# Nanobody replacements against a pyridoxamine 5'-phosphate oxidase N-terminal domain-containing protein

The target was a pyridoxamine 5'-phosphate oxidase N-terminal domain-containing protein.

Target sequence: MTTTHNWASFENQEPEFAAIVRARFAQYPHHVLGTLRRDGSPRLTGLNVDIRGGELWLGMMPGSMKARDLQRDPRFALHTNPGAGEEMPDGDARISGRAIELLDPPELHRYAEETETPHPFHLFHADLTEVVHTGIDGDDLVVRTWTPAHGLHTFRRGNDDEPPREESPTTPTD

Starting nanobody, numbered sequentially along the chain: QVQLQESGGGLVQAGGSLRLSCAASGNTFGLYEMGWYRQAPGKEREFVAAIDLGGDTYYADSVKGRFTISRDNAKNTVYLQMNSLKPEDTAVYYCASSDMYYWGQGTQVTVSS

Predicted starting complex, target first:
């Protein structure tokens, strides 16, 4: 049975793809997070993320609504900052997963010292379920999707009505 | 970069009211969840209230029913109406973006008995 898959697990499986995704998140400090309200409707917020020590960290102010959402329902989606639009030639990335709150006081203290984050705060690390990069190569839209169960798959769609095509030697599933 | 400027603090007698304002300026794109925090002498900064872009609100138990957070998105301003003030509410009050990027300078609220 598959358990959890942190950043290190993803990165060890797909080091070159992880580097591409890391670079997209590194281009701007804050990004867009989707969480679920009590009634299941989506909430969009901003946050910094931090890839450190094999984890994707989501830090939040105490009492924030996004932290309360994740404490109730850990499912999240995270999308890179689009920047000024046309200034993103290397595409964008998104990550879906489940947020696991770090509650251990010694570990919180250590994280705060390393990152100079003032107490108190909420801190979550991610159990990744999907990582996607979308970019343009010539006239083609190229979508790369990783999941723990299926690994990395690449689909290419031309600038027309034709359906996306799976690429070799990486042969993505539909 | 966004700047957050608090105003409206001061001295008030117990039972009185104050209204704090937080005006956001500069790059205000992405001000989704805004909040008020406070720090009394010798204590850690604590959560008071939060409001998201759509108007949903949450309050700390210690202020629920007495304080009201609101926002005017056209003016990029967040408010904290503080009623039935108690000496225990004495603190520096900080406006903040919920994403931990931007804190205001703080405004002192002092409630005398």
């Amino acid at each position: 049975m598959t358990t959890t898959h942190n950043w290190a697990s993803f990165e060890n499986q797909e080091p070159e793809f992880a580097a591409i995704v890391r670079a997209r998140f590194a281009q701007y400090p804050h990004h867009v997070l989707g969480t679920l309200r009590r009634d299941g409707s989506p909430r969009l917020t901003g946050l910094n993320v931090d890839i450190r020590g094999g984890e994707l960290w989501l830090g939040m102010m105490p009492g924030s609504m996004k932290a309360r959402d994740l404490q109730r329902d850990p499912r999240f989606a995270l999308h890179t900052n689009p920047g000024a639009g046309e200034e993103m030639p290397d595409g964008d990335a998104r990550i879906s997963g489940r947020a696991i709150e770090l509650l251990d006081p010694p570990e919180l203290h250590r994280y705060a010292e390393e990152t100079e984050t003032p107490h108190p705060f909420h801190l979550f690390h991610a159990d990744l379920t999907e990582v996607v990069h979308t970019g343009i190569d010539g006239d083609d839209l190229v979508v790369r999707t990783w999941t723990p169960a299926h690994g990395l798959h690449t689909f290419r769609r031309g600038n027309d009505d034709e359906p996306p095509r799976e690429e070799s030697p990486t042969t993505p599933t539909d | 970069q966004v700047q957050l400027q608090e105003s409206g603090g001061g001295l008030v007698q117990a039972g009185g009211s104050l209204r704090l304002s937080c005006a956001a300026s500069g790059n205000t794109f992405g001000l989704y969840e805004m909040g008020w925090y406070r720090q009394a002498p010798g204590k850690e900064r604590e959560f008071v209230a939060a409001i998201d872009l759509g108007g949903d609100t949450y309050y700390a138990d210690s202020v629920k029913g007495r304080f009201t957070i609101s926002r005017d998105n056209a003016k990029n301003t967040v408010y904290l109406q503080m009623n039935s003030l108690k000496p225990e509410d004495t603190a520096v009050y900080y406006c903040a973006s919920s994403d931990m990027y931007y804190w205001g300078q703080g405004t002192q609220v002092t409630v005398s008995s």

All structures and binding effects described here were computed by a model, and none was measured.

## Design 1: asparagine in place of Asp99

The starting nanobody served as the baseline, the best design so far. Its Asp99, in CDR3, lay against the target's Gly46. With asparagine there, predicted affinity fell. Asn99 met the target's Leu47 and hydrogen-bonded to Asn48, but this apparently did not repay the loss of the original contact or the negative charge.

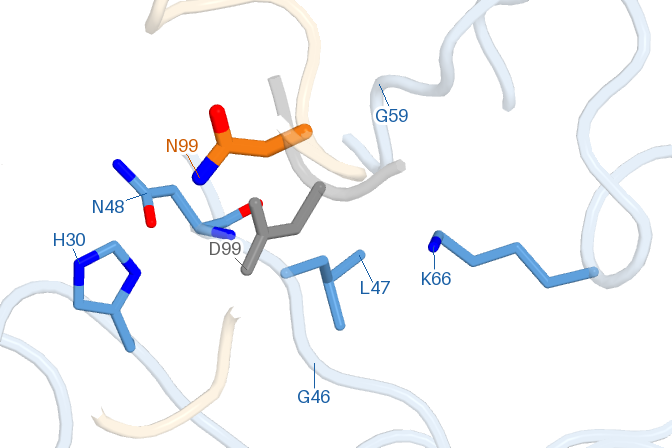
Asparagine (orange) in place of Asp99 (gray), with target residues including Gly46, Leu47 and Asn48 in blue. These views use one predicted model apiece and draw its polar contacts as dashes; only those that persist from model to model count as bonds in the text.

## Design 2: methionine in place of Tyr32, threonine in place of Ser98

Tyr32, in CDR1, rested on the target's Thr45, while Ser98, in CDR3, hydrogen-bonded to its Lys66. The double replacement outperformed the baseline in silico by a wide margin, and both changes were carried forward.

Met32 stayed on Thr45. Thr98 kept the hydrogen bond and added contact with the target's Met61 and Ser64, and the nanobody's Glu33 gained a bond to the Lys66 backbone. A flexible methionine and an extra methyl group may have tightened the fit, though their contributions could not be separated.

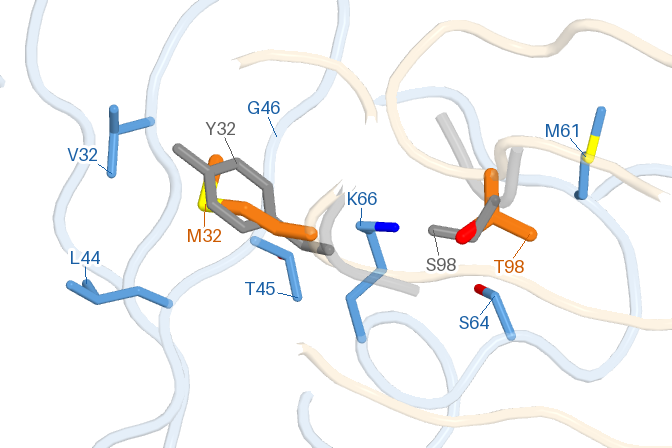
Methionine in place of Tyr32 and threonine in place of Ser98, with target Thr45, Met61, Ser64 and Lys66.

## Design 3: isoleucine in place of Ala50, glycine in place of Asp99

Ala50, in CDR2, touched the target's Met65. Asp99 by now formed a salt bridge with target Lys66 and a hydrogen bond to the Gly46 backbone. Predicted affinity was far lower for this pair.

The nanobody shifted: Ile50 met the target's Ser64, Gly99 only grazed the surface, and Glu33 lost its contact with Met65. Crowding by isoleucine, loss of the carboxylate, or both could have been responsible.

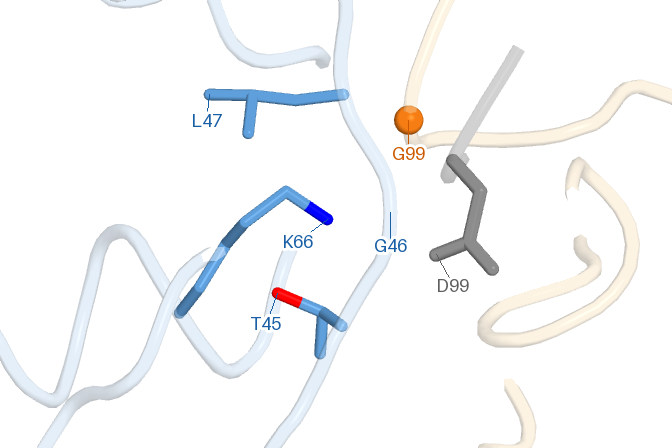
Glycine in place of Asp99, with target Thr45, Gly46, Leu47 and Lys66.

## Design 4: methionine in place of Thr98

Thr98 contacted the target's Met61 and Ser64 and hydrogen-bonded to Lys66. Methionine raised predicted affinity, and this design became the baseline.

Met98 retained the same partners, bonding to Lys66 through its backbone, so a hydroxyl was evidently dispensable. Its long, pliable side chain probably fitted better against Met61. Nearby, the nanobody's Asp52 and Tyr58 came into contact with target Met65 as Ala50 left it.

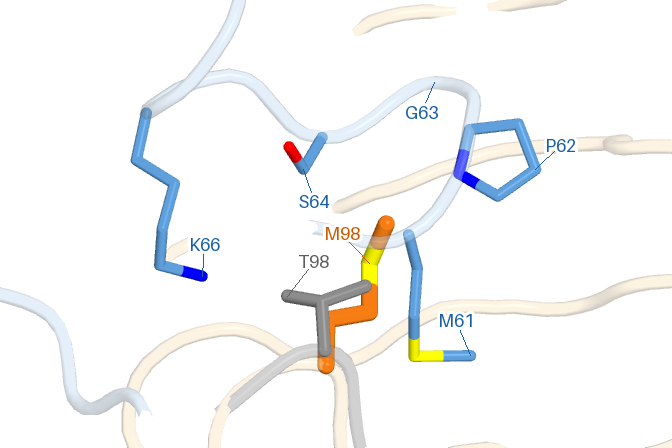
Methionine in place of Thr98, with target Met61, Ser64 and Lys66.

## Design 5: tyrosine in place of Asp56

Asp56, in CDR2, formed salt bridges with the target's Arg37 and Arg43. The tyrosine design was inferior by the score. Its ring lay against Arg37, as aromatic rings often do with arginine, but that seemed a poor exchange for charge pairing.

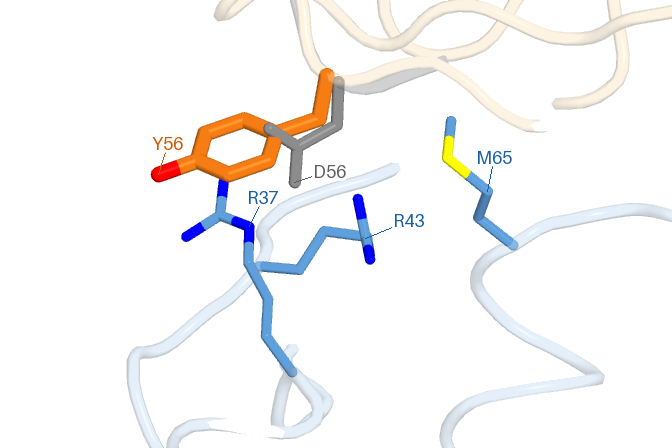
Tyrosine in place of Asp56, with target Arg37, Arg43 and Met65.

## Design 6: glycine in place of Asp52, asparagine in place of Asp56

Both CDR2 aspartates paired with the target's Arg37 and Arg43, and Asp52 also touched Met65. When they were replaced together, predicted affinity fell steeply.

Gly52 made no lasting contact, and Asn56 settled against Met65. The nanobody changed position, its framework losing a hydrogen bond to target Pro62 and contact with Gly63. The acidic pair had probably helped to fix the whole binding orientation.

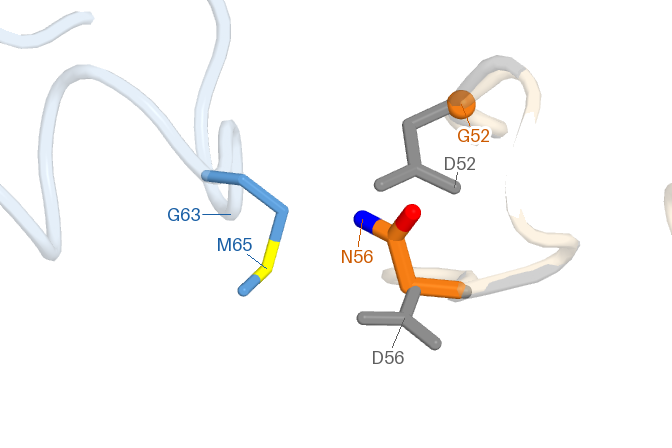
Glycine in place of Asp52 and asparagine in place of Asp56, with target Gly63 and Met65 and the old binder laid onto the new pose.

## Design 7: tryptophan in place of Asp56

Tryptophan, the largest aromatic residue, replaced the aspartate that bridged target Arg37 and Arg43. The design underperformed in silico. The indole reached the target's Arg37 and Asp39, but its broad surface apparently could not substitute for a negative charge.

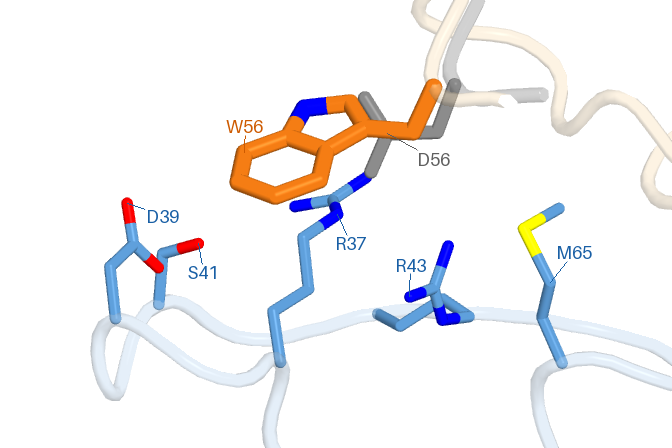
Tryptophan in place of Asp56, with target Arg37, Asp39 and Arg43.

## Design 8: phenylalanine in place of Tyr58

Tyr58, in CDR2, lay along the target's Gly63, Met65 and Arg68 and hydrogen-bonded to the arginine. Removing its hydroxyl left predicted affinity about level, and the baseline stood. Phe58 kept contact with Met65 and Arg68, suggesting that the hydrogen bond had contributed little.

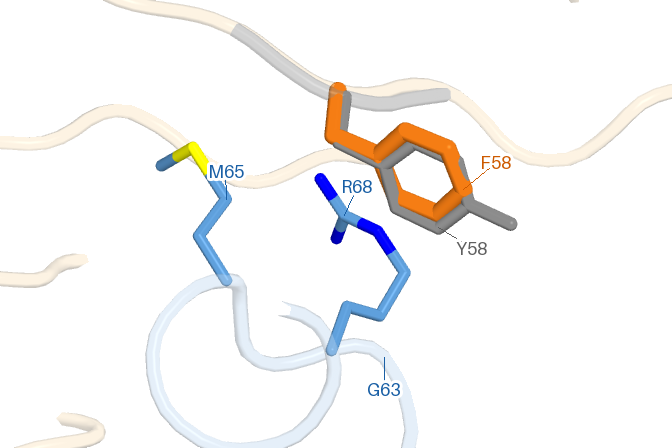
Phenylalanine in place of Tyr58, with target Gly63, Met65 and Arg68.

## Design 9: phenylalanine in place of Asp56

Here a wholly nonpolar ring replaced the carboxylate facing target Arg37 and Arg43. Predicted affinity was lower. Phe56 leaned on Arg37 without any salt bridge. The shared result of phenylalanine, tyrosine and tryptophan pointed to the missing charge more than to any particular ring.

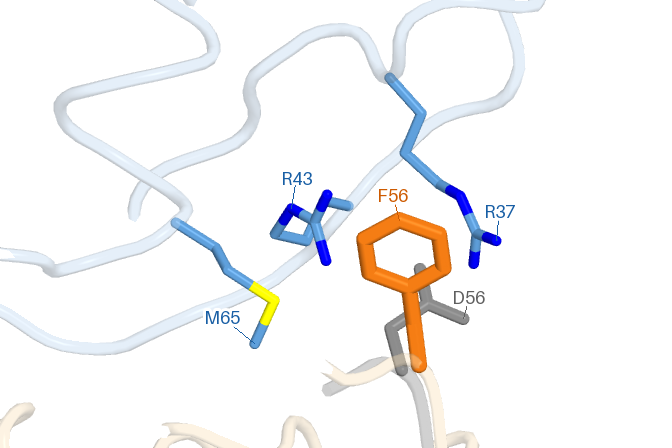
Phenylalanine in place of Asp56, with target Arg37, Arg43 and Met65.

## Design 10: aspartate in place of Thr57

Thr57, in CDR2, only brushed the target's Met65. Aspartate made no appreciable difference to the score and was not retained. Asp57 remained just as peripheral and formed no salt bridge, so an added acid seemed to be of little use without a partner in reach.

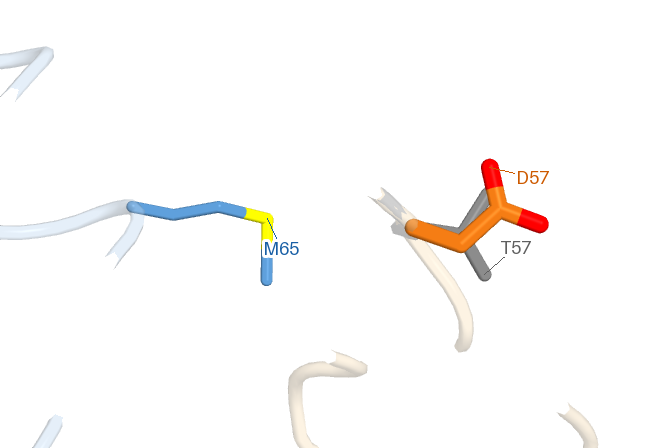
Aspartate in place of Thr57, with target Met65.

## Design 11: asparagine in place of Met32

The nanobody's Met32 rested on the target's Thr45. Predicted affinity fell with asparagine, which held no consistent contact with the target. Tyrosine and methionine had both reached Thr45, and the amide was probably too short and polar to do so.

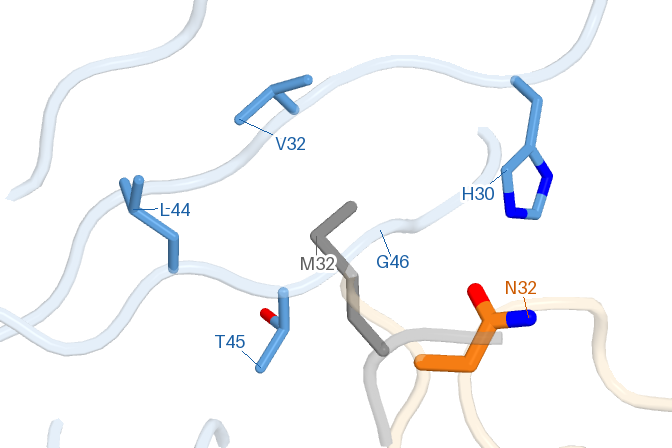
Asparagine in place of Met32, with target Leu44, Thr45 and Gly46.

## Design 12: tryptophan in place of Tyr58

This replacement enlarged the ring that contacted target Gly63, Met65 and Arg68. The design performed about as well as the baseline in silico and was not adopted. Like phenylalanine, Trp58 touched Met65 and Arg68 without the hydrogen bond. The site appeared to have room for bulk without rewarding it.

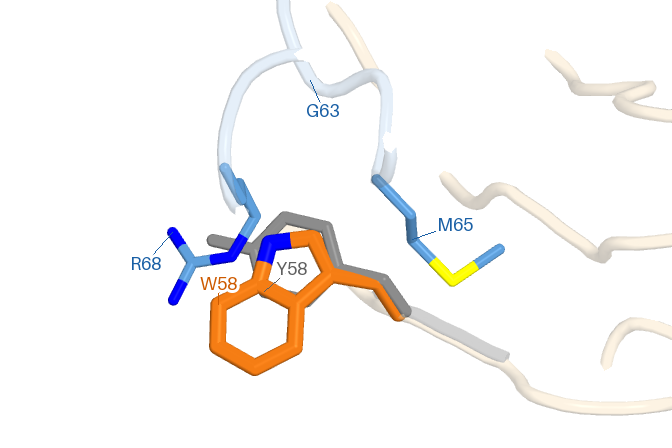
Tryptophan in place of Tyr58, with target Gly63, Met65 and Arg68.

## Design 13: proline in place of Glu33

Glu33, in CDR1, contacted the target's Ser64 and Met65, hydrogen-bonded to the Met65 backbone and formed a salt bridge with Lys66. The proline design was greatly inferior by the score.

The model could not place it reliably on the target, so its contacts were uncertain. Proline lacks the carboxylate and also constrains the backbone, and either effect might have undone the fit.

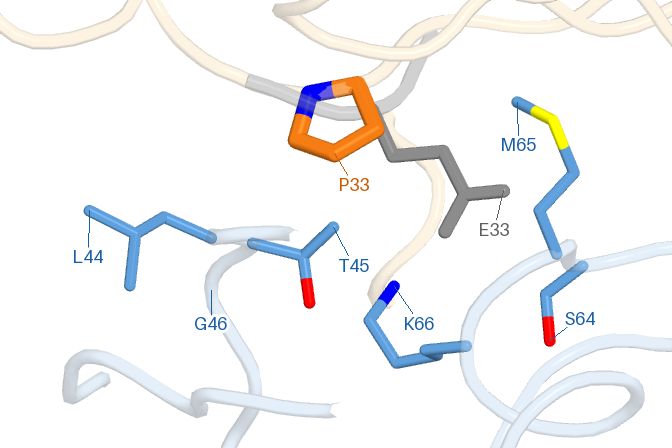
Proline in place of Glu33, laid onto the earlier design's pose, with target Ser64, Met65 and Lys66.

## Design 14: phenylalanine in place of Thr57, tyrosine in place of Met98

Thr57 skimmed the target's Met65, whereas Met98 lay against Met61 and Ser64 with its backbone bonded to Lys66. Together the aromatic replacements lowered predicted affinity.

Phe57 stayed at the margin. Tyr98 still touched Met61 and Ser64 but lost the bond to Lys66 that serine, threonine and methionine had all made. The rigid ring at 98 was the likelier cause, although it was not tested alone.

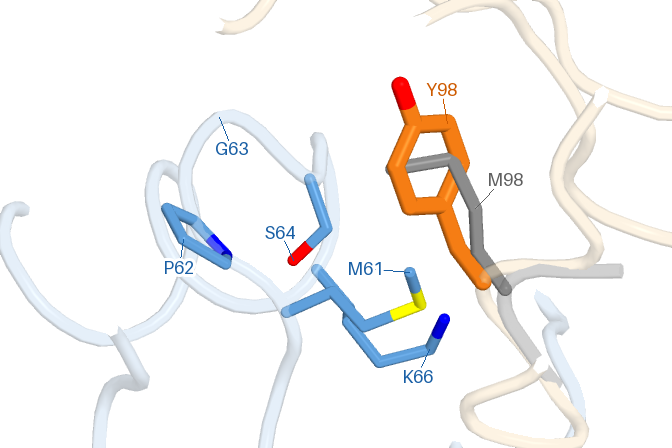
Tyrosine in place of Met98, with target Met61, Ser64 and Lys66.

## Design 15: asparagine in place of Asp56, serine in place of Tyr101

Asp56 paired with the target's Arg37 and Arg43, and Tyr101, in CDR3, covered its Met60, Met61 and Thr117. This design badly underperformed the baseline in silico.

Asn56 made only glancing contacts, Ser101 reached Met61 alone, and the nanobody's Asp99 lost its salt bridge to Lys66. Losing charge pairing and aromatic cover at once probably explained the size of the drop, but each replacement's share was unknown.

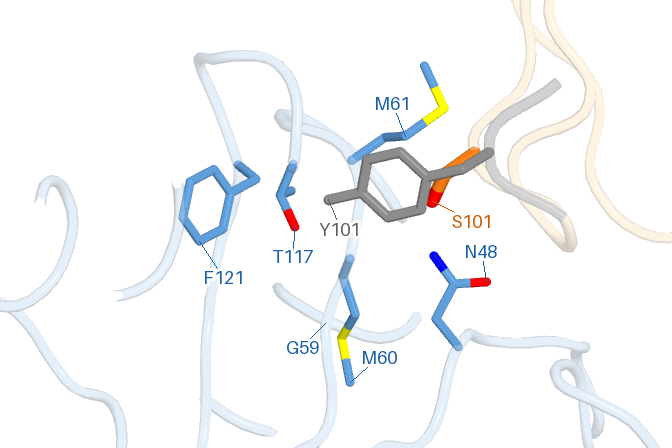
Serine in place of Tyr101, with target Met60, Met61 and Thr117.

## Design 16: histidine in place of Asp52

Asp52 bridged the target's Arg37 and Arg43 and touched Met65. With histidine, predicted affinity was lower. His52 contacted Arg43 and Met65 and hydrogen-bonded to the backbone of target Leu44. As at position 56, new neutral contacts seemed unable to make up for lost salt bridges.

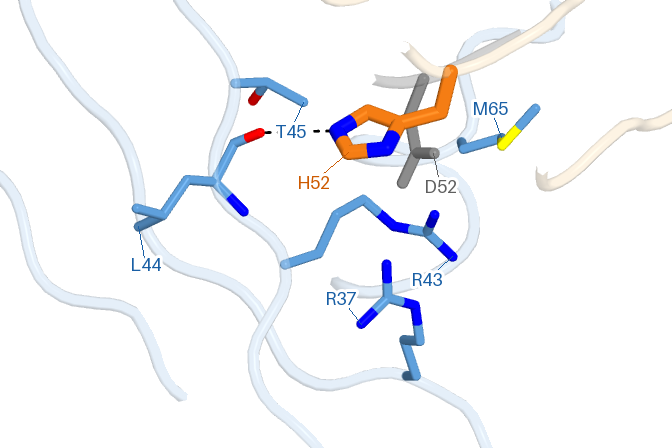
Histidine in place of Asp52, with target Arg37, Arg43, Leu44 and Met65.

## Design 17: arginine in place of Tyr58

A positively charged side chain replaced the tyrosine lying against target Gly63, Met65 and Arg68. Predicted affinity was essentially unchanged, and tyrosine was kept.

Arg58 touched the same residues and hydrogen-bonded to the Gly63 backbone, perhaps offsetting its closeness to the like-charged Arg68. Every residue tried here maintained contact with Met65 and Arg68, which may explain the tolerance.

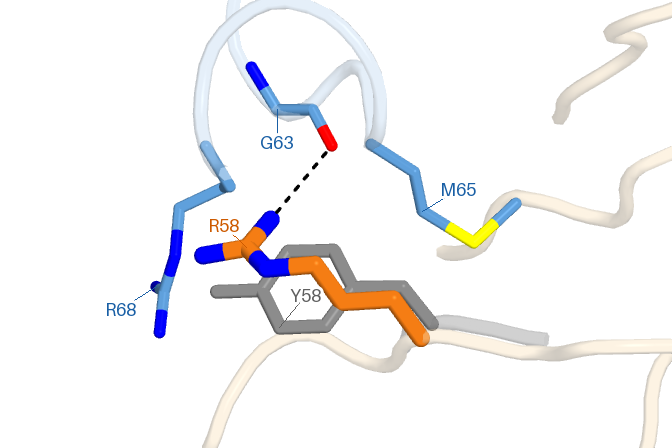
Arginine in place of Tyr58, with target Gly63, Met65 and Arg68.

## Design 18: tyrosine in place of Phe29, valine in place of Ile51

Phe29, in CDR1, contacted the target's His30, Val32 and Pro82, while Ile51, in CDR2, was only fringing Met65. The pair was roughly equal to the baseline by the score and was not carried forward.

Tyr29 kept Val32 and Pro82 and exchanged His30 for Asn81, as the nanobody's Asn27 took up contact with His30. Val51 stayed peripheral. These conservative replacements appeared mainly to redistribute contacts.

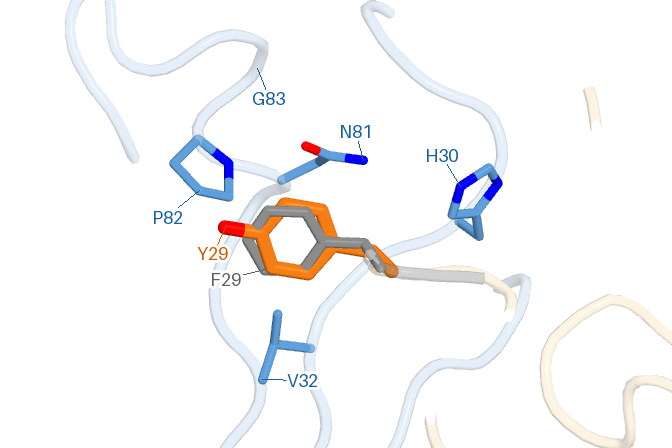
Tyrosine in place of Phe29, with target His30, Val32, Asn81 and Pro82.

## The final design

The best overall was design 4, with methionine in place of both Tyr32 and Ser98 of the starting nanobody. Its predicted affinity was far higher than at the start, and its interface was modelled with confidence.

Final sequence: QVQLQESGGGLVQAGGSLRLSCAASGNTFGLMEMGWYRQAPGKEREFVAAIDLGGDTYYADSVKGRFTISRDNAKNTVYLQMNSLKPEDTAVYYCASMDMYYWGQGTQVTVSS

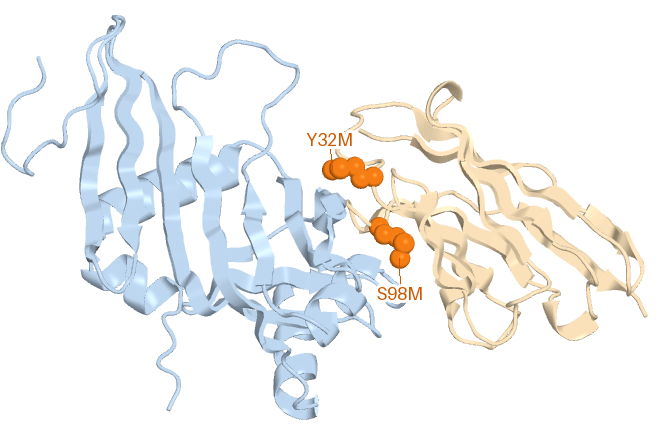
The final complex, with the target in pale blue, the nanobody in pale orange and the replaced side chains, Met32 and Met98, as orange spheres.

## What this target wants from a binder

The predictions favored acidic side chains opposite the target's basic residues: Asp52 and Asp56 facing Arg37 and Arg43, and Glu33 and Asp99 facing Lys66. Every design that removed one of these acids was inferior by the score, although the evidence for Glu33 came only from proline.

They also favored flexible, nonpolar side chains at binder positions 32 and 98, with methionines against the target's Thr45 and Met61. The target's Met61 and Pro62 formed a further hub, with the nanobody's Tyr101 and Trp103 on Met61, Phe47 on Pro62, and Tyr37 on both. Of these binder residues, only Tyr101 was varied, and never alone.

Binder position 58 tolerated several large side chains without predicted gain, and the peripheral position 57 accepted aspartate. The predictions argued against trading the acids for neutral or aromatic residues, placing proline at 33 or shortening 32 to a polar residue. Less certainly, they also argued against a rigid ring at 98 and a small side chain at 101.